Engineer: This site asks a binder to pair with exposed backbone while accommodating both positive and negative side chains and covering a tryptophan on a nearby helix. The target is an RNA-binding protein from Planctomycetota, or possibly one domain of it, and the binder is a nanobody.

Target sequence: MAGKMKSMSEILGELVPKLRPKGSKTQQRLWEAWKDAIGREKAGYTKISAFRKGTLHVEVESPAMLQEITGMNKTRIKEAMTGKLKGVFLADIRLKLAKD

Starting nanobody: QVQLQESGGGLVQAGGSLRLSCAASGSTSSIMFTGWYRQAPGKEREFVAGIDFGGSTTYADSVKGRFTISRDNAKNTVYLQMNSLKPEDTAVYYCAVANGVLGPGVISRGKFYDYWGQGTQVTVSS

Modelled complex:
Amino acid sequence: MAGKMKSMSEILGELVPKLRPKGSKTQQRLWEAWKDAIGREKAGYTKISAFRKGTLHVEVESPAMLQEITGMNKTRIKEAMTGKLKGVFLADIRLKLAKD
Amino acid sequence: QVQLQESGGGLVQAGGSLRLSCAASGSTSSIMFTGWYRQAPGKEREFVAGIDFGGSTTYADSVKGRFTISRDNAKNTVYLQMNSLKPEDTAVYYCAVANGVLGPGVISRGKFYDYWGQGTQVTVSS
């Protein structure tokens, strides 16, 4: 290993409820819906770190990309995702900057 | 807590083959993505191959057609079969795991991995 210590994204990943094998289909569906809602390019700078109690937790790689995604209409994103996530309740999306 | 142990590295002549293993232990049920990275002396660490929980694979252009990543869930082990090895494949190879779904850009840049292995040396002689 190159010796780098774990980042803020790793700390947040440790706080994420464990994504069990059975839950992986939901995570994949969440990812596809997220990608479609914000666009493939922007999604490529993100990690879905958790989905808990209807809240999607997303880490974003850079301040610039966080600003771009935060500037999008959050209500529209949630509606687009909800339309694709039959049987999954999505109440909120929380965005955080990852720290290397 | 997850521990990763790479194995299977060594010295091989150009054109030869090696199979690397990344054995995971500990709280492995949360692993959603496993990636292989390599770092040659004096160079930046670069993505080689990755496999997600659903079995979808991704490869760096430089290894496509020569390397194959696979997973044995019963053993919590991910393999990297490396064929047609070239001297430029010489590097320390690291495996890394993430407990969430990573975007393709972050995979390419080696970001957001939760755990990294200690690495295994691969040396390809001409």

How do they meet?

Analyst: Every structure and effect here comes from a computer model's assessment of the interface, not from measurement. The binder's CDR3 loop does most of the work: V101, G103, G105 and V106 make backbone hydrogen bonds with target I48, T46 and G44. Binder F112 lies against target K47, E59, V60, E61 and A98, while binder R109, K111 and D114 form salt bridges with target E61, D100 and K47, respectively.

Engineer: Do the binder substitutions L102R and K111N together help or hurt?

Analyst: They are predicted to hurt. Binder L102 originally rests against target K47, and K111 pairs with target D100. The variant has no reliable pose. A positive charge beside a lysine and a lost salt bridge are both plausible costs, but this trial cannot separate them.

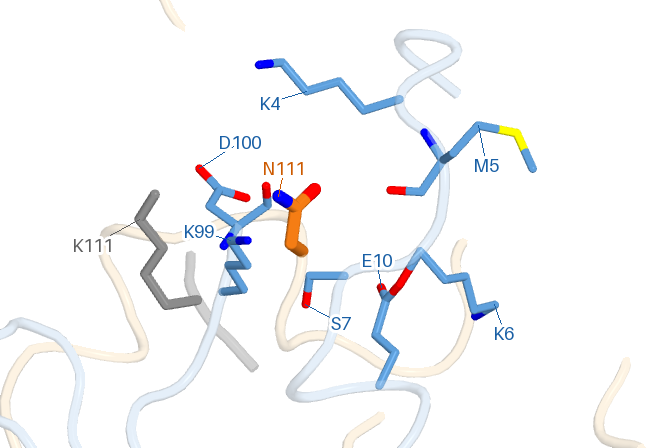
K111N is overlaid on the earlier pose, with the old side chain gray, the new one orange and target residues, including K99 and D100, blue. Dashes in these pictures mark polar contacts in a single prediction; the text follows the consensus of the predictions, so the two can differ.

Engineer: Does Y115L leave the target bound more firmly than the working design does?

Analyst: No, less firmly, by prediction. Y115, in CDR3, has no consistent contact with the target, and the leucine variant cannot be placed with confidence. The contacts do not explain this loss.

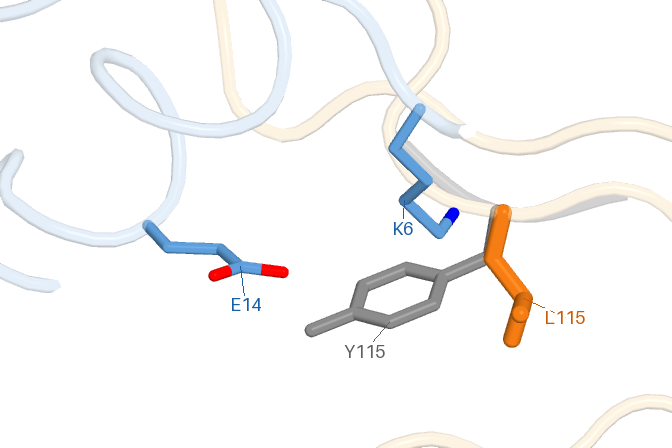
Y115L is overlaid on the earlier pose, with target K6 and E14.

Engineer: Tell me what N99W does to affinity for the target.

Analyst: It lowers predicted affinity. Binder N99, in CDR3, only grazes target K47. Tryptophan may be too bulky for this part of the loop, though its modelled position is too uncertain to tell.

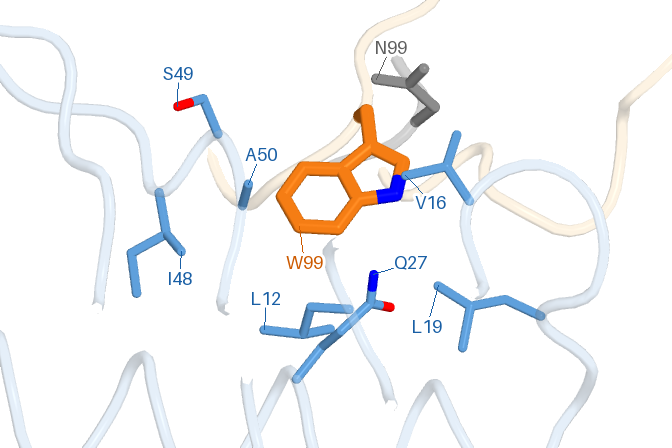
N99W is shown with target residues including Q27, I48 and S49.

Engineer: How do G100Q, R109L and Y113A alter the way the binder recognises the target?

Analyst: Predicted recognition worsens, and no dependable pose emerges. Beforehand, binder G100 brushes target K47 and I48, R109 contacts target Y45 and E61, and Y113 has no steady partner. Leucine cannot keep the arginine's salt bridge to E61, but any of these CDR3 changes could contribute.

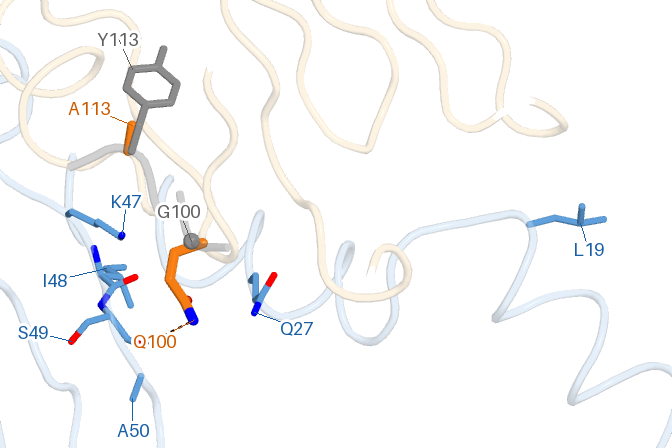
G100Q and Y113A are shown with target residues including Q27, K47 and I48.

Engineer: State how F53Y and F112Y alter the interaction.

Analyst: The modelled interaction is greatly enhanced, and this becomes the working design. In CDR2, residue 53 moves from target P21 and S24 to Q28. Binder Y112 gives up packing against target E59 and V60 but hydrogen-bonds to both the backbone and side chain of E61. As the pose shifts, binder K111 reaches target A98, V106 loses its backbone bond to target G44, and R109 leaves target Y45. The added hydroxyls may suit these polar surroundings, though neither substitution can take the credit alone.

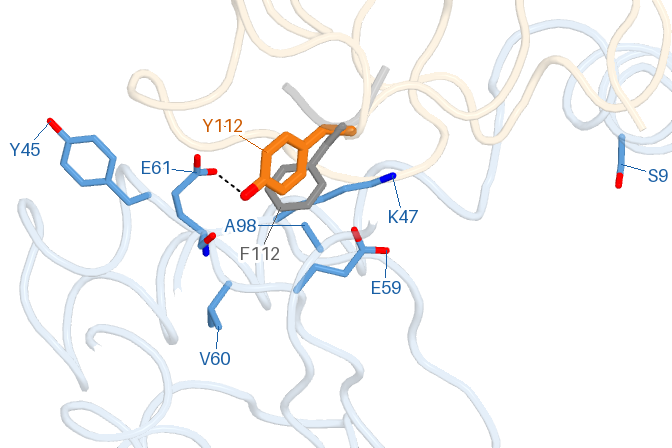
F112Y is shown with target residues including K47, E59, E61 and A98.

Engineer: Do S29Y and Y112P help or hurt?

Analyst: They hurt badly in the prediction, leaving the pose unresolved. Binder S29, in CDR1, touches target P21 in the working design. Proline at 112 removes both the aromatic ring and the backbone amide hydrogen, which could undo packing and bonding at target K47. The bulkier residue 29 may also matter.

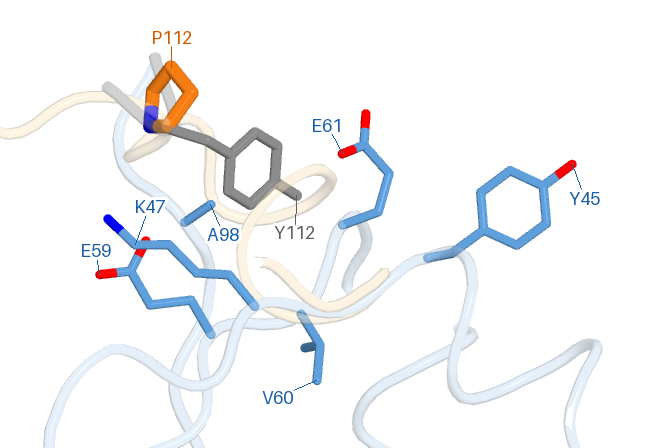
Y112P is overlaid on the earlier pose, with target residues including K47, E61 and A98.

Engineer: Is the target held more firmly with G100D?

Analyst: No, the model has it held far less firmly. The binder's glycine skims target Q27, K47, I48 and S49, whereas aspartate packs against K47 and forms a salt bridge with it. However, the pose shifts: binder M32 and V101 leave target Q27, and V101 loses its backbone bond to target I48. The new charge pair apparently cannot repay that disruption.

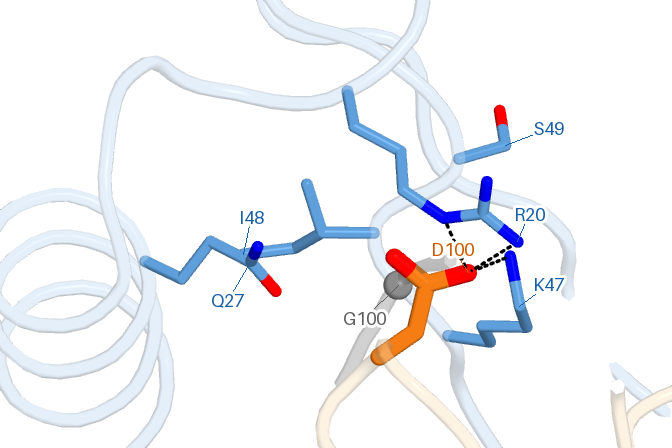
G100D is shown with target residues including Q27, K47 and I48.

Engineer: What does L102F do to affinity?

Analyst: It sharply lowers expected affinity. The binder's leucine lies against target K47, while the phenylalanine variant has no trustworthy placement. Both side chains are hydrophobic, so size and shape probably matter here.

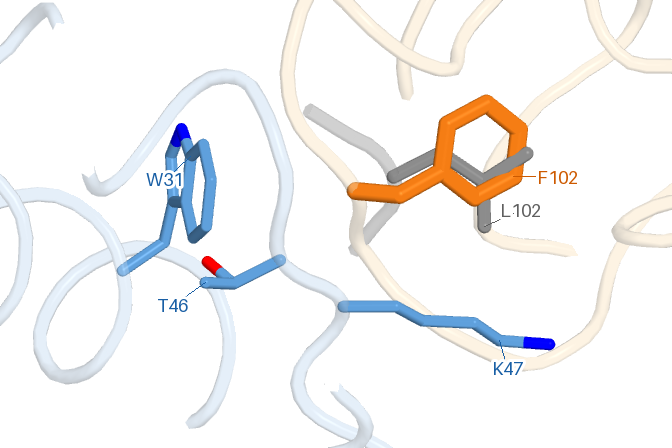
L102F is shown with target W31, T46 and K47.

Engineer: How do Y53L and K111M change recognition?

Analyst: Computed recognition worsens greatly, with no clear pose. In the working design, Y53 meets target Q28, and K111 lies along target A98 and K99 while pairing with D100. The replacements are both nonpolar, so losing the ring, its hydroxyl or the charge could be responsible.

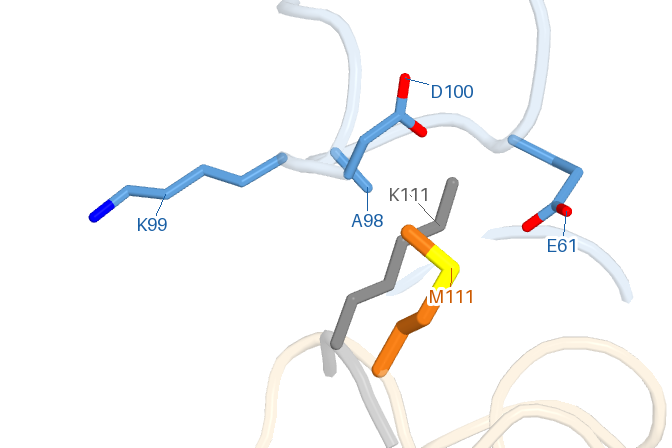
K111M is overlaid on the earlier pose, with target E61, A98, K99 and D100.

Engineer: State how K111Y alone alters the interaction.

Analyst: The predicted interaction is greatly diminished. Tyrosine keeps none of the lysine's contacts with target A98, K99 and D100. The pose moves, and binder Y112 loses its bond to the backbone of target E61. This suggests that a flexible, positive side chain suits this acidic neighbourhood.

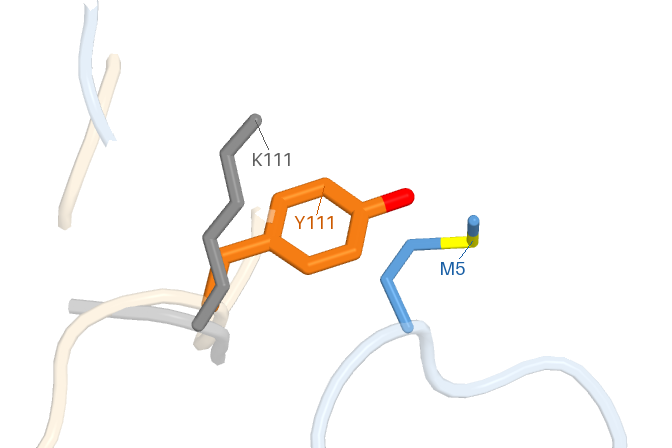
K111Y is shown with target M5, with the old binder overlaid on the new pose.

Engineer: Does G100L help or hurt?

Analyst: It is predicted to hurt severely. Glycine's light contacts around target K47 and I48 give way to an uncertain pose. Since variants with glutamine and aspartate also lose ground, the loop may need glycine's small size or backbone freedom.

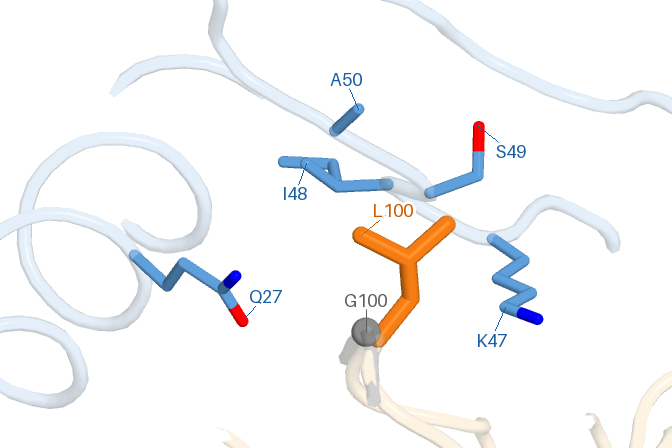
G100L is overlaid on the earlier pose, with target residues including K47, I48 and S49.

Engineer: Does G105N leave the target bound more firmly?

Analyst: Yes, more firmly in the model, and it joins the working design. Asparagine keeps the backbone bond to target G44 and adds packing against G44 and Y45. Binder V106 also gains contact with target E61, and K111 forms a salt bridge with it. This CDR3 position seems to have room for a side chain that extends the contact without disturbing the backbone pairing.

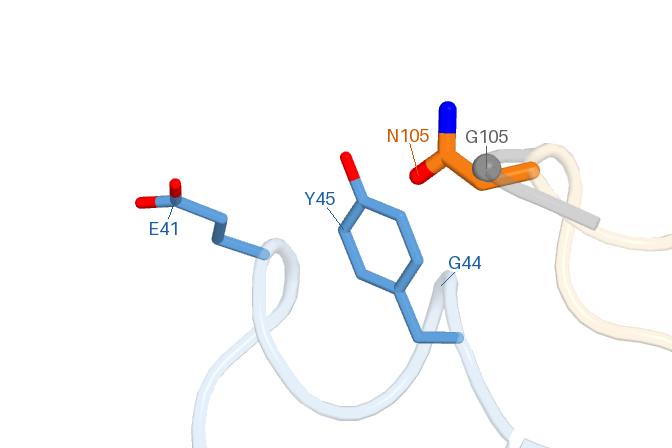
G105N is shown with target E41, G44 and Y45.

Engineer: Tell me what Y53N and V101F do to affinity.

Analyst: They lower computed affinity. Binder residue 53 trades packing against target Q28 for a hydrogen bond to S24. Binder F101 retains valine's contacts with target Q27, W31 and I48 and adds Q28. That extra reach brings no net gain, and the contacts do not reveal which substitution is costly.

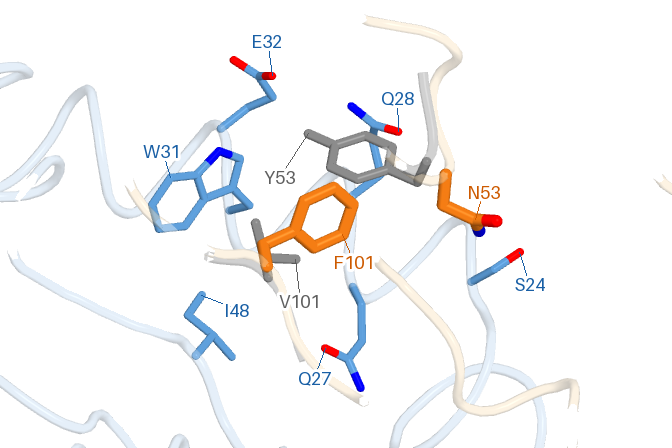
V101F and Y53N are shown with target residues including S24, Q28 and W31.

Engineer: How do P104G and Y112F affect recognition?

Analyst: Predicted recognition is essentially unchanged, so the working design stays. Glycine at binder position 104 loosens the contact with target G44. Binder F112 loses the hydrogen bond to target E61 but picks up packing against E59, and K111 loses its salt bridge to E61. These changes may be minor, or they may cancel.

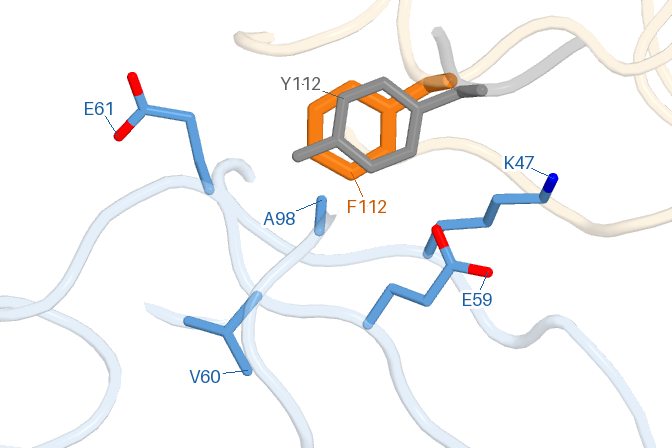
Y112F is shown with target K47, E59, V60, E61 and A98.

Engineer: State how T28I, V101I and Y112F alter the interaction.

Analyst: The computed interaction is enhanced, and all three are carried forward. Binder residue 28, in CDR1, has no stable target contact before or after. I101 keeps valine's packing against target Q27 and W31 and its backbone bond to I48, and now packs against I48 too. Binder F112 again exchanges the bond to target E61 for contact with E59. Elsewhere, binder M32 leaves target S24, and K111 loses its salt bridge to target E61. Isoleucine's extra carbon may fill a hydrophobic gap, but the trial does not isolate it.

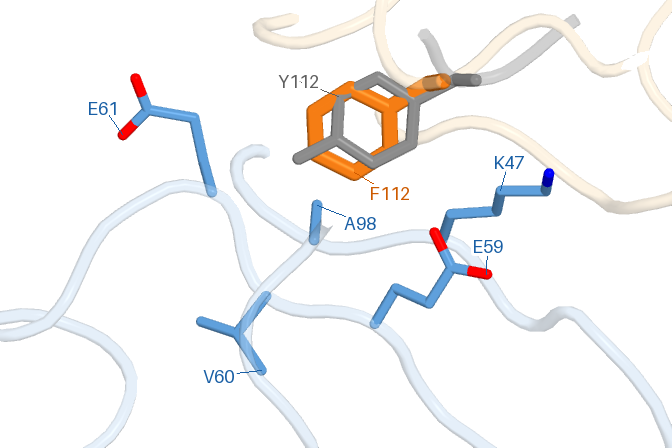
Y112F is shown among target K47, E59, V60, E61 and A98.

Engineer: Does Y53D help or hurt?

Analyst: Neither, by prediction, and it is not kept. Binder Y53 now lies against target R20, S24 and Q28 and bonds to the backbone of Q28. Aspartate instead hydrogen-bonds to S24 and Q28, with a backbone bond to R20. Binder M32 regains target S24, and I101 swaps packing against target I48 for Q28. Hydrogen bonds can apparently stand in for ring packing on this polar patch.

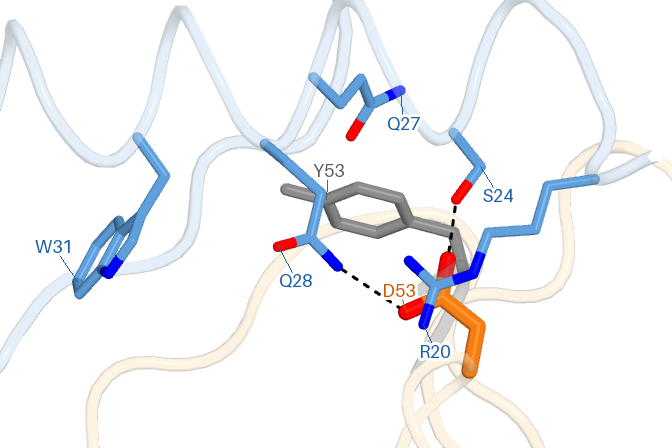
Y53D is shown with target residues including R20, S24 and Q28.

Engineer: Is the target bound more firmly with N99G, V106I and F112Y?

Analyst: No, it is expected to be bound less firmly. Binder residue 99 still makes only glancing contact. I106 adds target T46 and K47 to valine's Y45 and E61, and binder Y112 trades target E59 for a hydrogen bond to E61. The pose shifts, and binder R109 stops packing against E61. Binder K111 gains a salt bridge to E61 but loses its bond to that residue's backbone and its contact with target A98. The rearrangement may outweigh the gains, though no single substitution can be blamed.

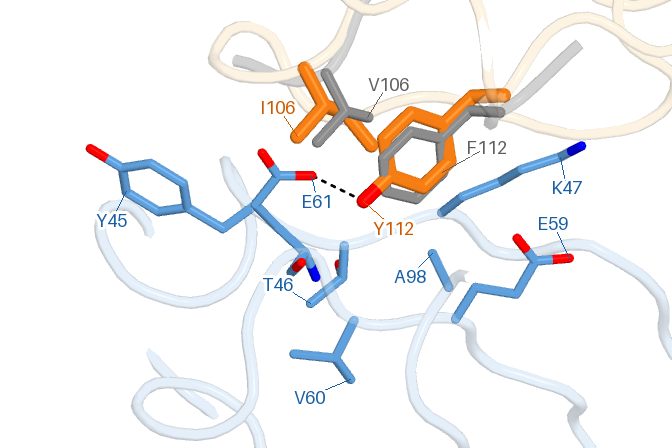
F112Y and V106I are shown with target residues including Y45, T46, K47 and E61.

Engineer: What does I101N do to affinity?

Analyst: It lowers modelled affinity. Asparagine keeps the contact with target W31 and the backbone bond to I48, and hydrogen-bonds to Q28, but no longer packs against Q27 or I48. In the shifted pose, binder K111 loses target A98 and the E61 backbone, and F112 loses target E59, although M32 gains target Q28. A polar bond seems a poor exchange for hydrophobic packing here.

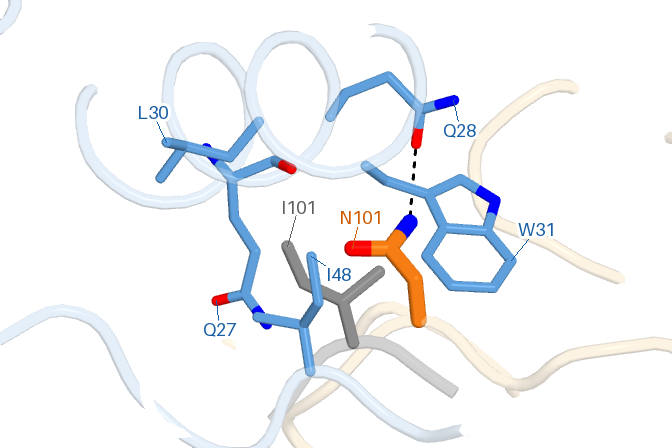
I101N is shown with target residues including Q27, Q28, W31 and I48.

Engineer: Which design comes out best overall?

Analyst: The one carrying T28I, F53Y, V101I and G105N, with residue 112 back to phenylalanine. It is predicted to be far better than the start, with a confidently modelled interface.

Final sequence: QVQLQESGGGLVQAGGSLRLSCAASGSISSIMFTGWYRQAPGKEREFVAGIDYGGSTTYADSVKGRFTISRDNAKNTVYLQMNSLKPEDTAVYYCAVANGILGPNVISRGKFYDYWGQGTQVTVSS

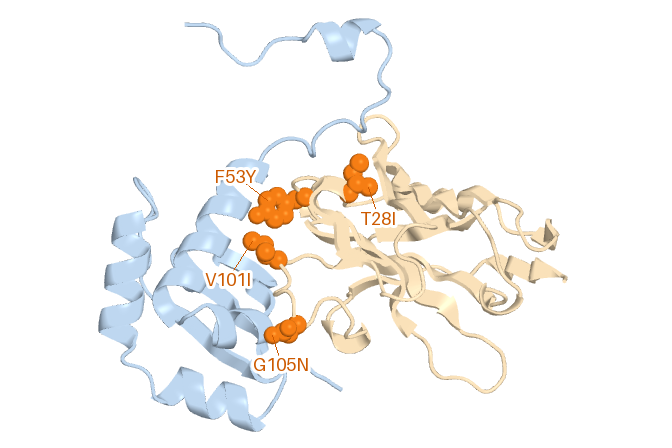
The final complex shows the target in pale blue and the binder in pale orange, with side chains that differ from the start as orange spheres.

Engineer: What does this target want from a binder?

Analyst: The predictions favor a CDR3 whose backbone pairs with target I48, T46 and G44 through binder positions 101, 103 and 105. Along that stretch they prefer glycine at 100, a branched hydrophobic residue such as isoleucine at 101, leucine at 102 and asparagine at 105. They also favor lysine at 111 and an aromatic ring at 112 against target K47, E61 and A98, with no consistent advantage for a hydroxyl. The best design keeps the salt bridges from binder R109 to target E61 and from binder D114 to target K47, though neither is tested alone. At binder position 53, tyrosine and aspartate fare about equally.

The predictions argue against added bulk at binder positions 99, 100 and 102, asparagine at 101, and removing the charge at 111. They also suggest that a new salt bridge or hydrogen bond is a poor bargain when the loop loses its fit against target Q27 and I48.